The target is an ArnR1-like winged helix-turn-helix domain-containing protein from Pyrobaculum.

Target sequence: MIDVKDLASRITVADVAVLAVLFAYGGELAEGDLLYHVSKLGYDAELRYLWELKLVEFDAGYWRLTRRGVELLEAVDDVMKLFDRAKIRERIKAKK

Starting nanobody, numbered sequentially along its chain: QVQLQESGGGLVQAGGSLRLSCAASGRTRYTNGMGWFRQAPGKEREFVAAIRWSDGITKYVDSVKGRFTISRDNSKNTVYLEMNSLKPEDTAVYYCGALFRASLGRRAMESVLYWGQGTQVTVSS

Computed backbone of the complex, before any changes:
Amino acid sequence: MIDVKDLASRITVADVAVLAVLFAYGGELAEGDLLYHVSKLGYDAELRYLWELKLVEFDAGYWRLTRRGVELLEAVDDVMKLFDRAKIRERIKAKK
Amino acid sequence: QVQLQESGGGLVQAGGSLRLSCAASGRTRYTNGMGWFRQAPGKEREFVAAIRWSDGITKYVDSVKGRFTISRDNSKNTVYLEMNSLKPEDTAVYYCGALFRASLGRRAMESVLYWGQGTQVTVSS
Repeated sequence: MIDVKDLASRITVADVAVLAVLFAYGGELAEGDLLYHVSKLGYDAELRYLWELKLVEFDAGYWRLTRRGVELLEAVDDVMKLFDRAKIRERIKAKK
Repeated sequence: QVQLQESGGGLVQAGGSLRLSCAASGRTRYTNGMGWFRQAPGKEREFVAAIRWSDGITKYVDSVKGRFTISRDNSKNTVYLEMNSLKPEDTAVYYCGALFRASLGRRAMESVLYWGQGTQVTVSS
């Protein structure tokens, strides 16, 4: 199981976007395709850092989501569900 | 979290048939498919069959091709393994596994996010 407190201090939204893009395309992509799709989302990410954290692996020109990487995606989803369930932002009505 | 429960195992004579089921409960958002694996006594767990969600494509280990069929029900909550023409060498504990990568084959073990508890299949000669 991933230690969320440790990872939260070490990763960015762009890092999560890389993992999400990998998952969306079946868990692996050629580096150029990965960076293209991440840049379309508006992010610039450091793939070597994610590799060092063992969230992705690299082989033969392809980046692959690891088990550790998908567990991070699950953990991020759990946090976002807590915010949604709490409805913390629903009380912010648009002033328009 | 996701819970996987296998059922349908048992004792059968060689040449017989069994149908295994794998029922999934809980969240399945980060899975790209489901696979069946087996572990004979004293052996490593091995890939048997898998089905990919995106296109329904299936893959089998060579030793079961033409005898086993993996399928998914309409609700998408249950995956089956239809096992025909069973042989004594098919004897093993069978596990289902939820896959986070869509690439199938020998690396399928590395793609498993969640495992079931296993169901015993015993094929007598």

Every structure and every statement about binding here rests on computation, not experiment.

The first design combines N32Y in the nanobody's CDR1 with R107Y in CDR3. N32 rests against the target's F23, while R107 lies near the like-charged target residue R64. The pair is predicted to strengthen binding, and the design becomes the parent sequence. Y32 contacts the target's F23 and G26 and hydrogen-bonds to the backbone of F23, A24 and G26. Y107 lies against R64 and hydrogen-bonds to the target's D59, and the binder's T28 gains a hydrogen bond to target E74. Better reach at 32 and relief of repulsion at 107 may both contribute.

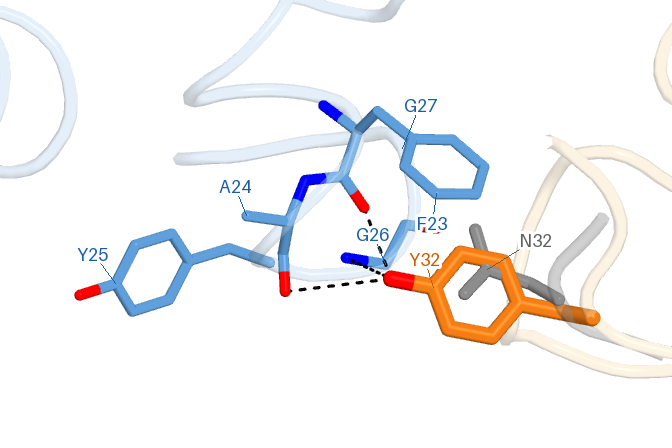
N32Y beside target residues F23 to G27, with the old side chain gray, the new one orange and the target's residues blue. The close-ups each come from a single predicted structure, whose polar contacts are dashed; the description keeps to bonds found in a majority of the models.

Y30R replaces a CDR1 tyrosine that covers the target's helical residues F23, V70, L73, E74 and D77 and hydrogen-bonds to D77. Computed binding goes down, so the tyrosine stays. Arginine keeps most of these neighbors and forms a salt bridge with D77, but the binder's R29 loses its own bridge to that residue. The added charge probably cannot make up for a broad ring on this partly hydrophobic patch.

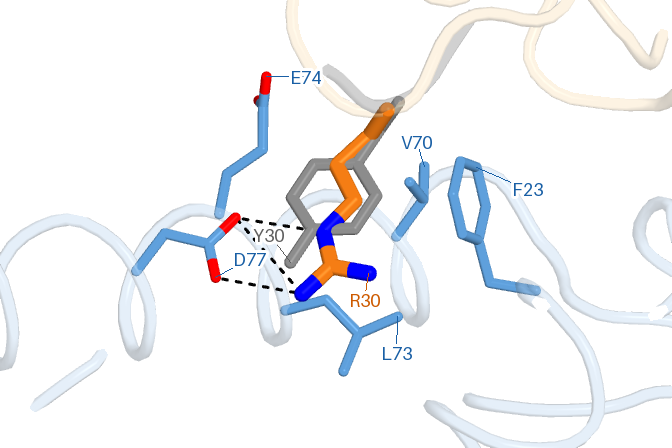
Y30R with target residues F23, V70, L73, E74 and D77.

R29W alters the adjacent CDR1 residue, which forms a salt bridge with the target's D77. The variant is expected to be a much weaker binder and is set aside. It cannot be placed reliably on the target, so its contacts are unknown, though losing the charge pair is a plausible cause.

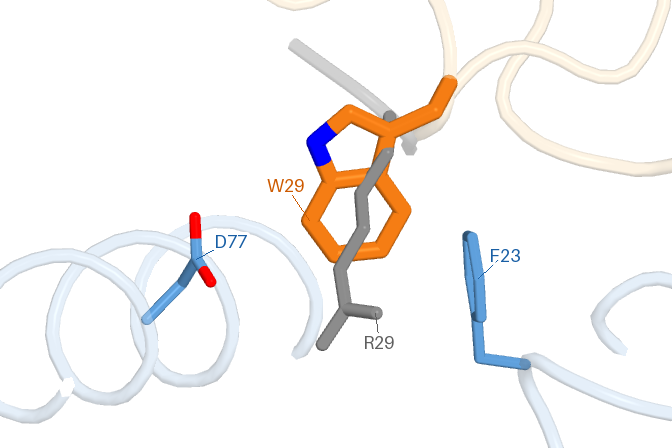
R29W with target residues F23 and D77.

Y32S shortens the CDR1 side chain that lies against the target's F23 and G26 and bonds to the backbone there. This is predicted to diminish binding greatly, and Y32 is retained. Serine only grazes F23 and G26. Although it also has a hydroxyl, it seems too short to deliver it to the target's backbone.

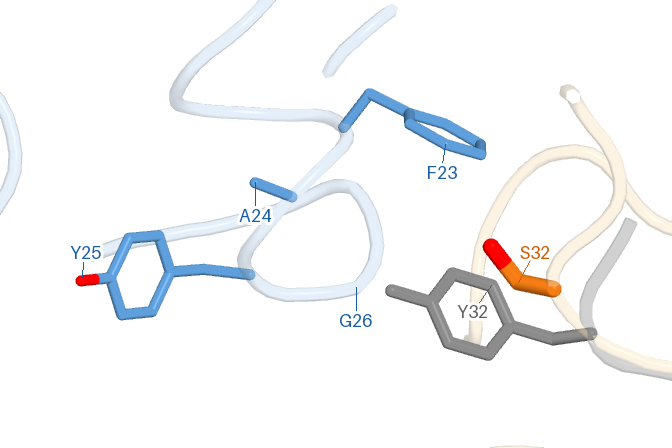
Y32S with target residues F23, A24, Y25 and G26.

In CDR3, F100M exchanges a ring seated on the target's L65, T66, R67 and V70 for a flexible chain. The design comes out far behind in the prediction and is dropped. Methionine brushes G26, G27 and L65 to R67 and no longer reaches V70, while the binder's Y32 loses part of its backbone bonding. Hydrophobicity alone appears insufficient here, and the flat, rigid ring probably matters.

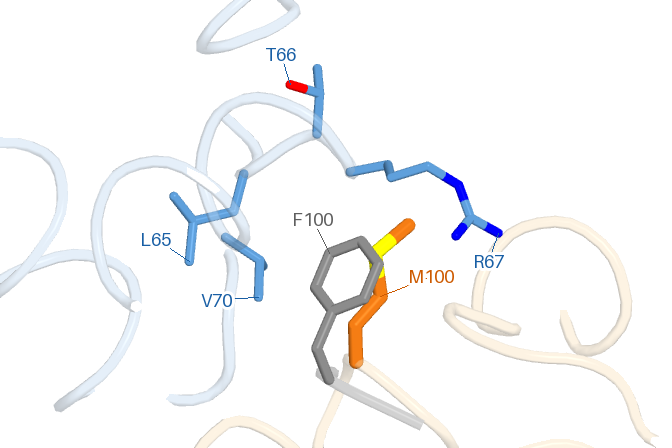
F100M with target residues L65, T66, R67 and V70.

The next design pairs Y30K in CDR1 with Y114L in CDR3. Y30 covers the target patch around F23 and V70, and Y114 both touches and hydrogen-bonds to the target's E74. Predicted binding weakens, and neither substitution is kept. Like arginine, K30 bridges to D77 while the binder's R29 loses that partner, and L114 makes no lasting contact. Either lost tyrosine could account for the decline.

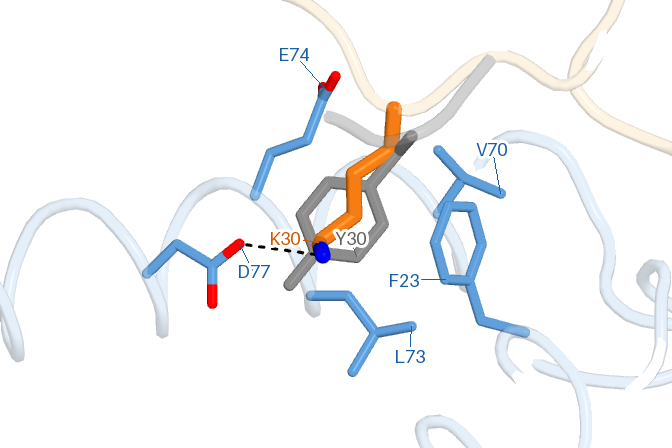
Y30K with target residues F23, V70, L73, E74 and D77.

L113I is a conservative substitution at a CDR3 residue that touches the target's V70 and hydrogen-bonds through its backbone to R67. A weaker binder is expected, so leucine remains. Isoleucine preserves both interactions, and the local contacts do not explain the result. Elsewhere, the binder's T28 loses its bond to E74, and its R27 approaches the target's like-charged K81.

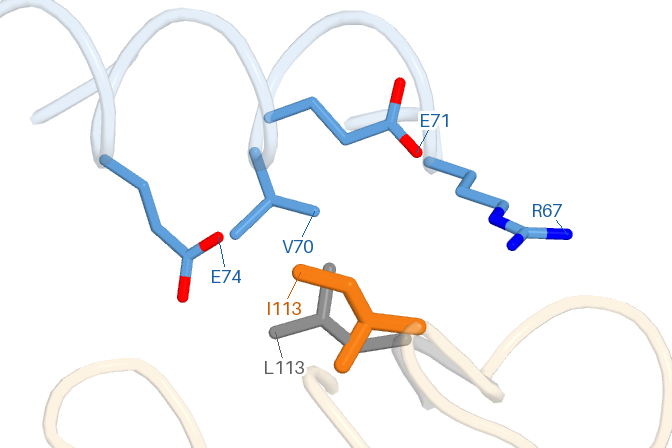
L113I with target residues R67, V70, E71 and E74.

F100S and S103Y are made together in CDR3, where F100 sits on the target's L65 to R67 and V70, and S103 skims its G26 and E28. Computed binding drops sharply, and the parent sequence stands. No dependable complex is modelled. Given the methionine result, removing the F100 ring may be enough to explain this, leaving the effect of Y103 unknown.

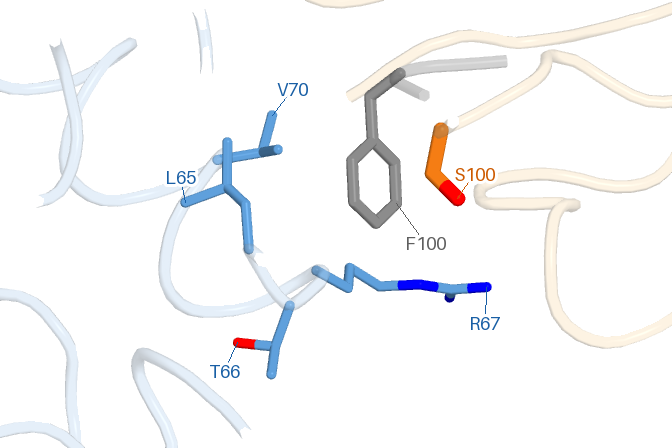
F100S with target residues L65, T66, R67 and V70.

Another CDR3 pair is R101K with Y114V. R101 lies along the target's R64 and hydrogen-bonds to the backbone of L65, while Y114 engages target E74. The combination is predicted to weaken binding severely and is discarded. Its position on the target is uncertain. Valine cannot offer the tyrosine's hydroxyl and lysine bonds differently from arginine, but their effects cannot be separated.

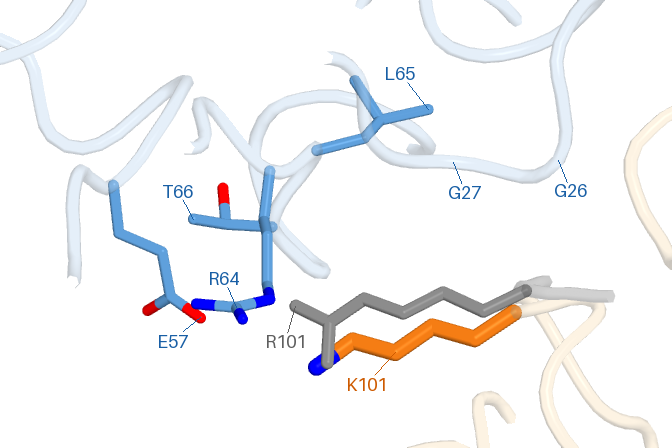
R101K with target residues G26, G27, E57, R64, L65 and T66.

S103T adds a methyl group to the CDR3 serine that lightly contacts the target's G26 and E28. Predicted binding is essentially unchanged, and the substitution is not adopted. Threonine makes the same faint contacts, suggesting some tolerance at this position, although the binder's Y107 loses its hydrogen bond to target D59.

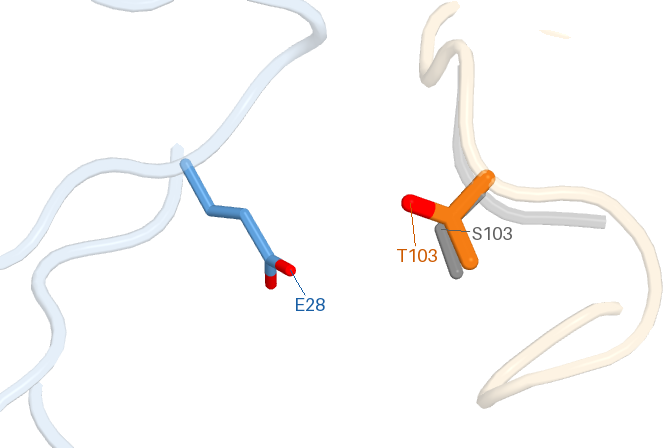
S103T with target residue E28.

Y32G in CDR1 accompanies L113F in CDR3. Y32 bonds to the target's backbone around F23, and L113 meets its V70 and R67. This design falls far behind the parent sequence in the prediction and goes no further. Glycine retains only a trace of contact with F23, while F113 still touches V70 but lacks the backbone bond to R67. The serine result points to the loss of Y32 as a likely cause, though F113 may add to it.

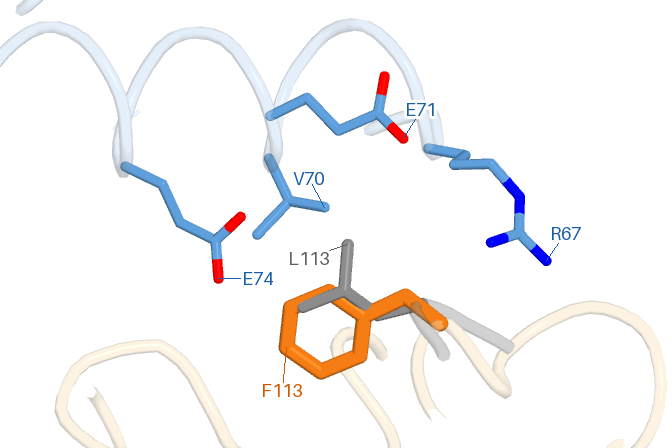
L113F with target residues R67, V70, E71 and E74.

Y107A and V112H both change CDR3. Y107 hydrogen-bonds to the target's D59 and leans on R64, whereas V112 only just reaches its R67. A much weaker binder is expected, and both original residues stay. The modelled placement is unreliable. Alanine cannot span the strand residues that tyrosine contacts, but a bulkier histidine near R67 could also be responsible.

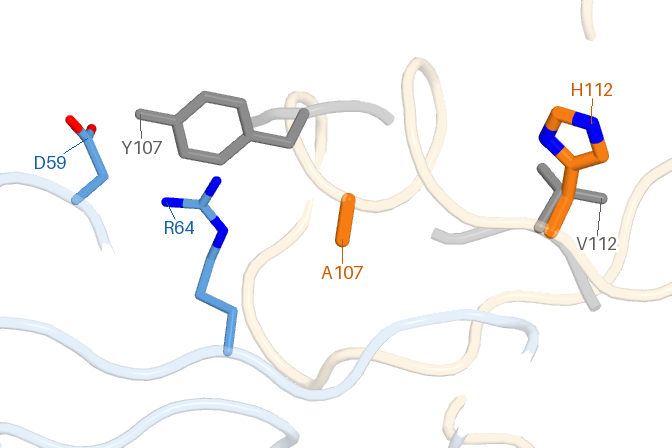
Y107A and V112H, laid onto the parent sequence's pose, with target residues D59 and R64.

Within CDR1, R29F and Y32M replace the arginine paired with the target's D77 and the tyrosine bonded to its backbone near F23. Together they are predicted to diminish binding greatly and are not carried forward. F29 touches the target's F23, and M32 touches F23 and G26, but the salt bridge and backbone hydrogen bonds are gone. Nonpolar contact seems a poor replacement for these polar interactions, in keeping with the other variants at both positions.

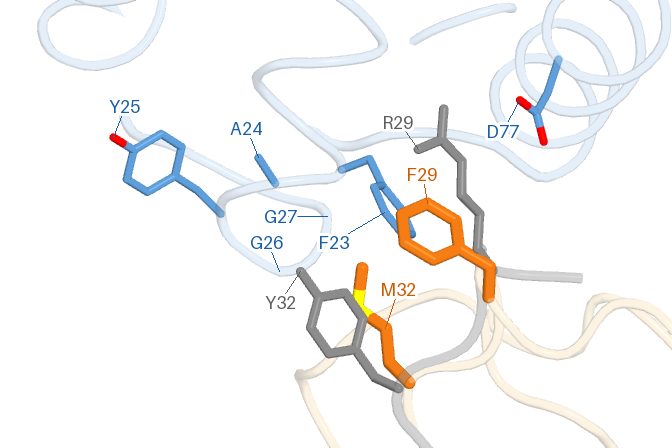
Y32M and R29F with target residues F23 to G27 and D77.

R101S and S103N modify CDR3 where R101 meets the target's R64 and L65 backbone and S103 grazes its G26 and E28. The design comes out ahead in the prediction and becomes the new parent sequence. S101 hydrogen-bonds to the backbone of G26, while N103 remains in light contact with G26 and E28. A small, neutral residue may suit the space near R64 better than arginine or lysine, although neither substitution is tested alone.

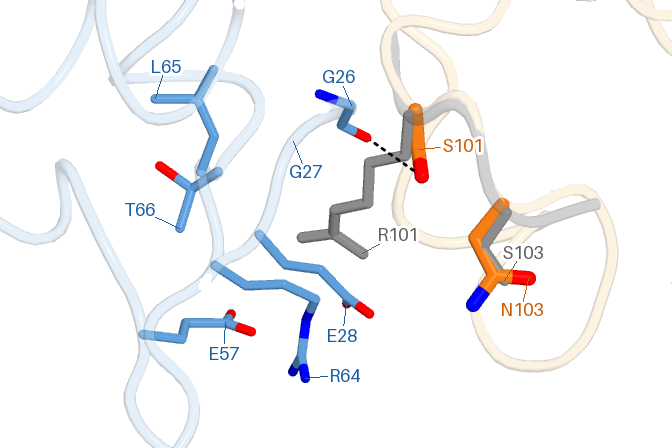
R101S and S103N with target residues G26, G27, E28, E57, R64, L65 and T66.

Y30I in CDR1 is combined with V112Q in CDR3. Y30 spans the target's helical patch from F23 to D77, and V112 has slight contact with its R67. Computed binding goes down steeply, leaving the parent sequence unchanged. No trustworthy arrangement of the two chains emerges. Isoleucine lacks both the ring and a polar tip for D77, which may explain the result, but a contribution from Q112 cannot be excluded.

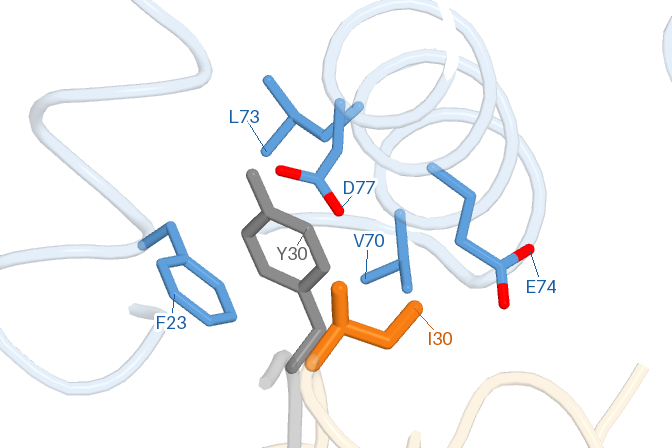
Y30I with target residues F23, V70, L73, E74 and D77.

A108I enlarges a CDR3 residue that has no persistent contact with the target. The substitution is predicted to boost binding and is kept. Isoleucine makes no steady contact either, but its neighbors gain some: N103 settles against the target's E28, R106 forms a salt bridge with target D59, and Y107 also rests on D59. The effect is probably indirect, perhaps through the shape of the loop.

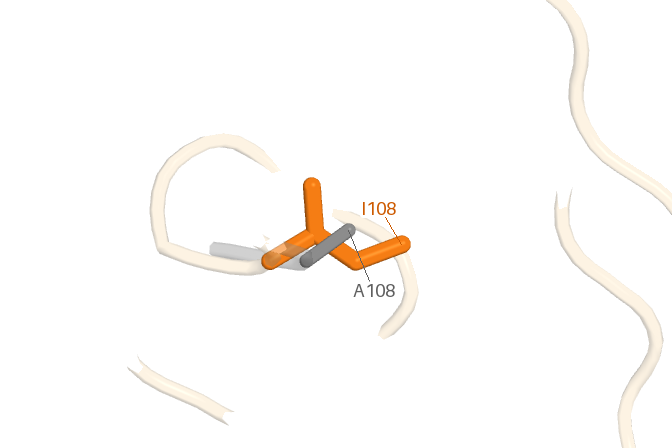
A108I, with no target residue close enough to be drawn.

The best design overall carries N32Y, R101S, S103N, R107Y and A108I, and is expected to be a much stronger binder than the starting nanobody.

Final sequence: QVQLQESGGGLVQAGGSLRLSCAASGRTRYTYGMGWFRQAPGKEREFVAAIRWSDGITKYVDSVKGRFTISRDNSKNTVYLEMNSLKPEDTAVYYCGALFSANLGRYIMESVLYWGQGTQVTVSS

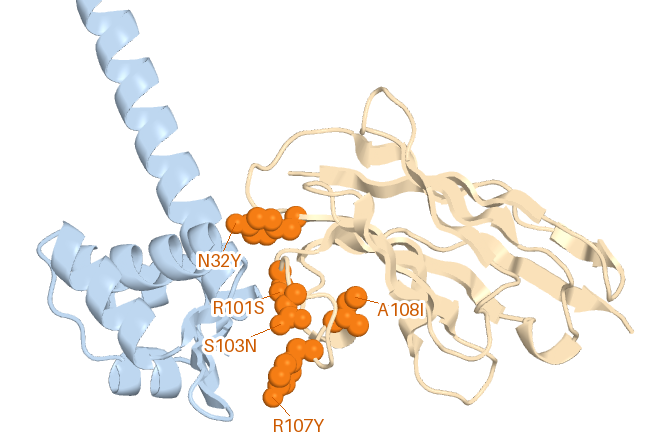
The whole final complex, with the target pale blue, the binder pale orange and the side chains that differ from the start as orange spheres.

The predictions favor a binder that meets this target with aromatic side chains supported by well-placed polar groups. On the target's helices, they favor Y30 over the F23, V70 and L73 patch, R29 paired with D77, and T28 and Y114 bonded to E74. The binder's F100 covers L65 to R67 and V70, with L113 alongside. The target's backbone from F23 to G26 appears to want a long hydrogen-bonding residue, Y32, with the binder's S101 and A102 also bonding to G26. Along the target's strands, the favored design places N103 at E28, R106 at D59 and Y107 across D59 and R64, with I108 possibly shaping the loop.

The predictions discourage replacing the rings at binder positions 30, 32 and 100, exchanging R29 for an aromatic residue, or swapping L113 even for its isomer. More tentatively, since the evidence comes from paired substitutions, they favor keeping the tyrosines at 107 and 114 and avoiding positive charge beside the target's R64.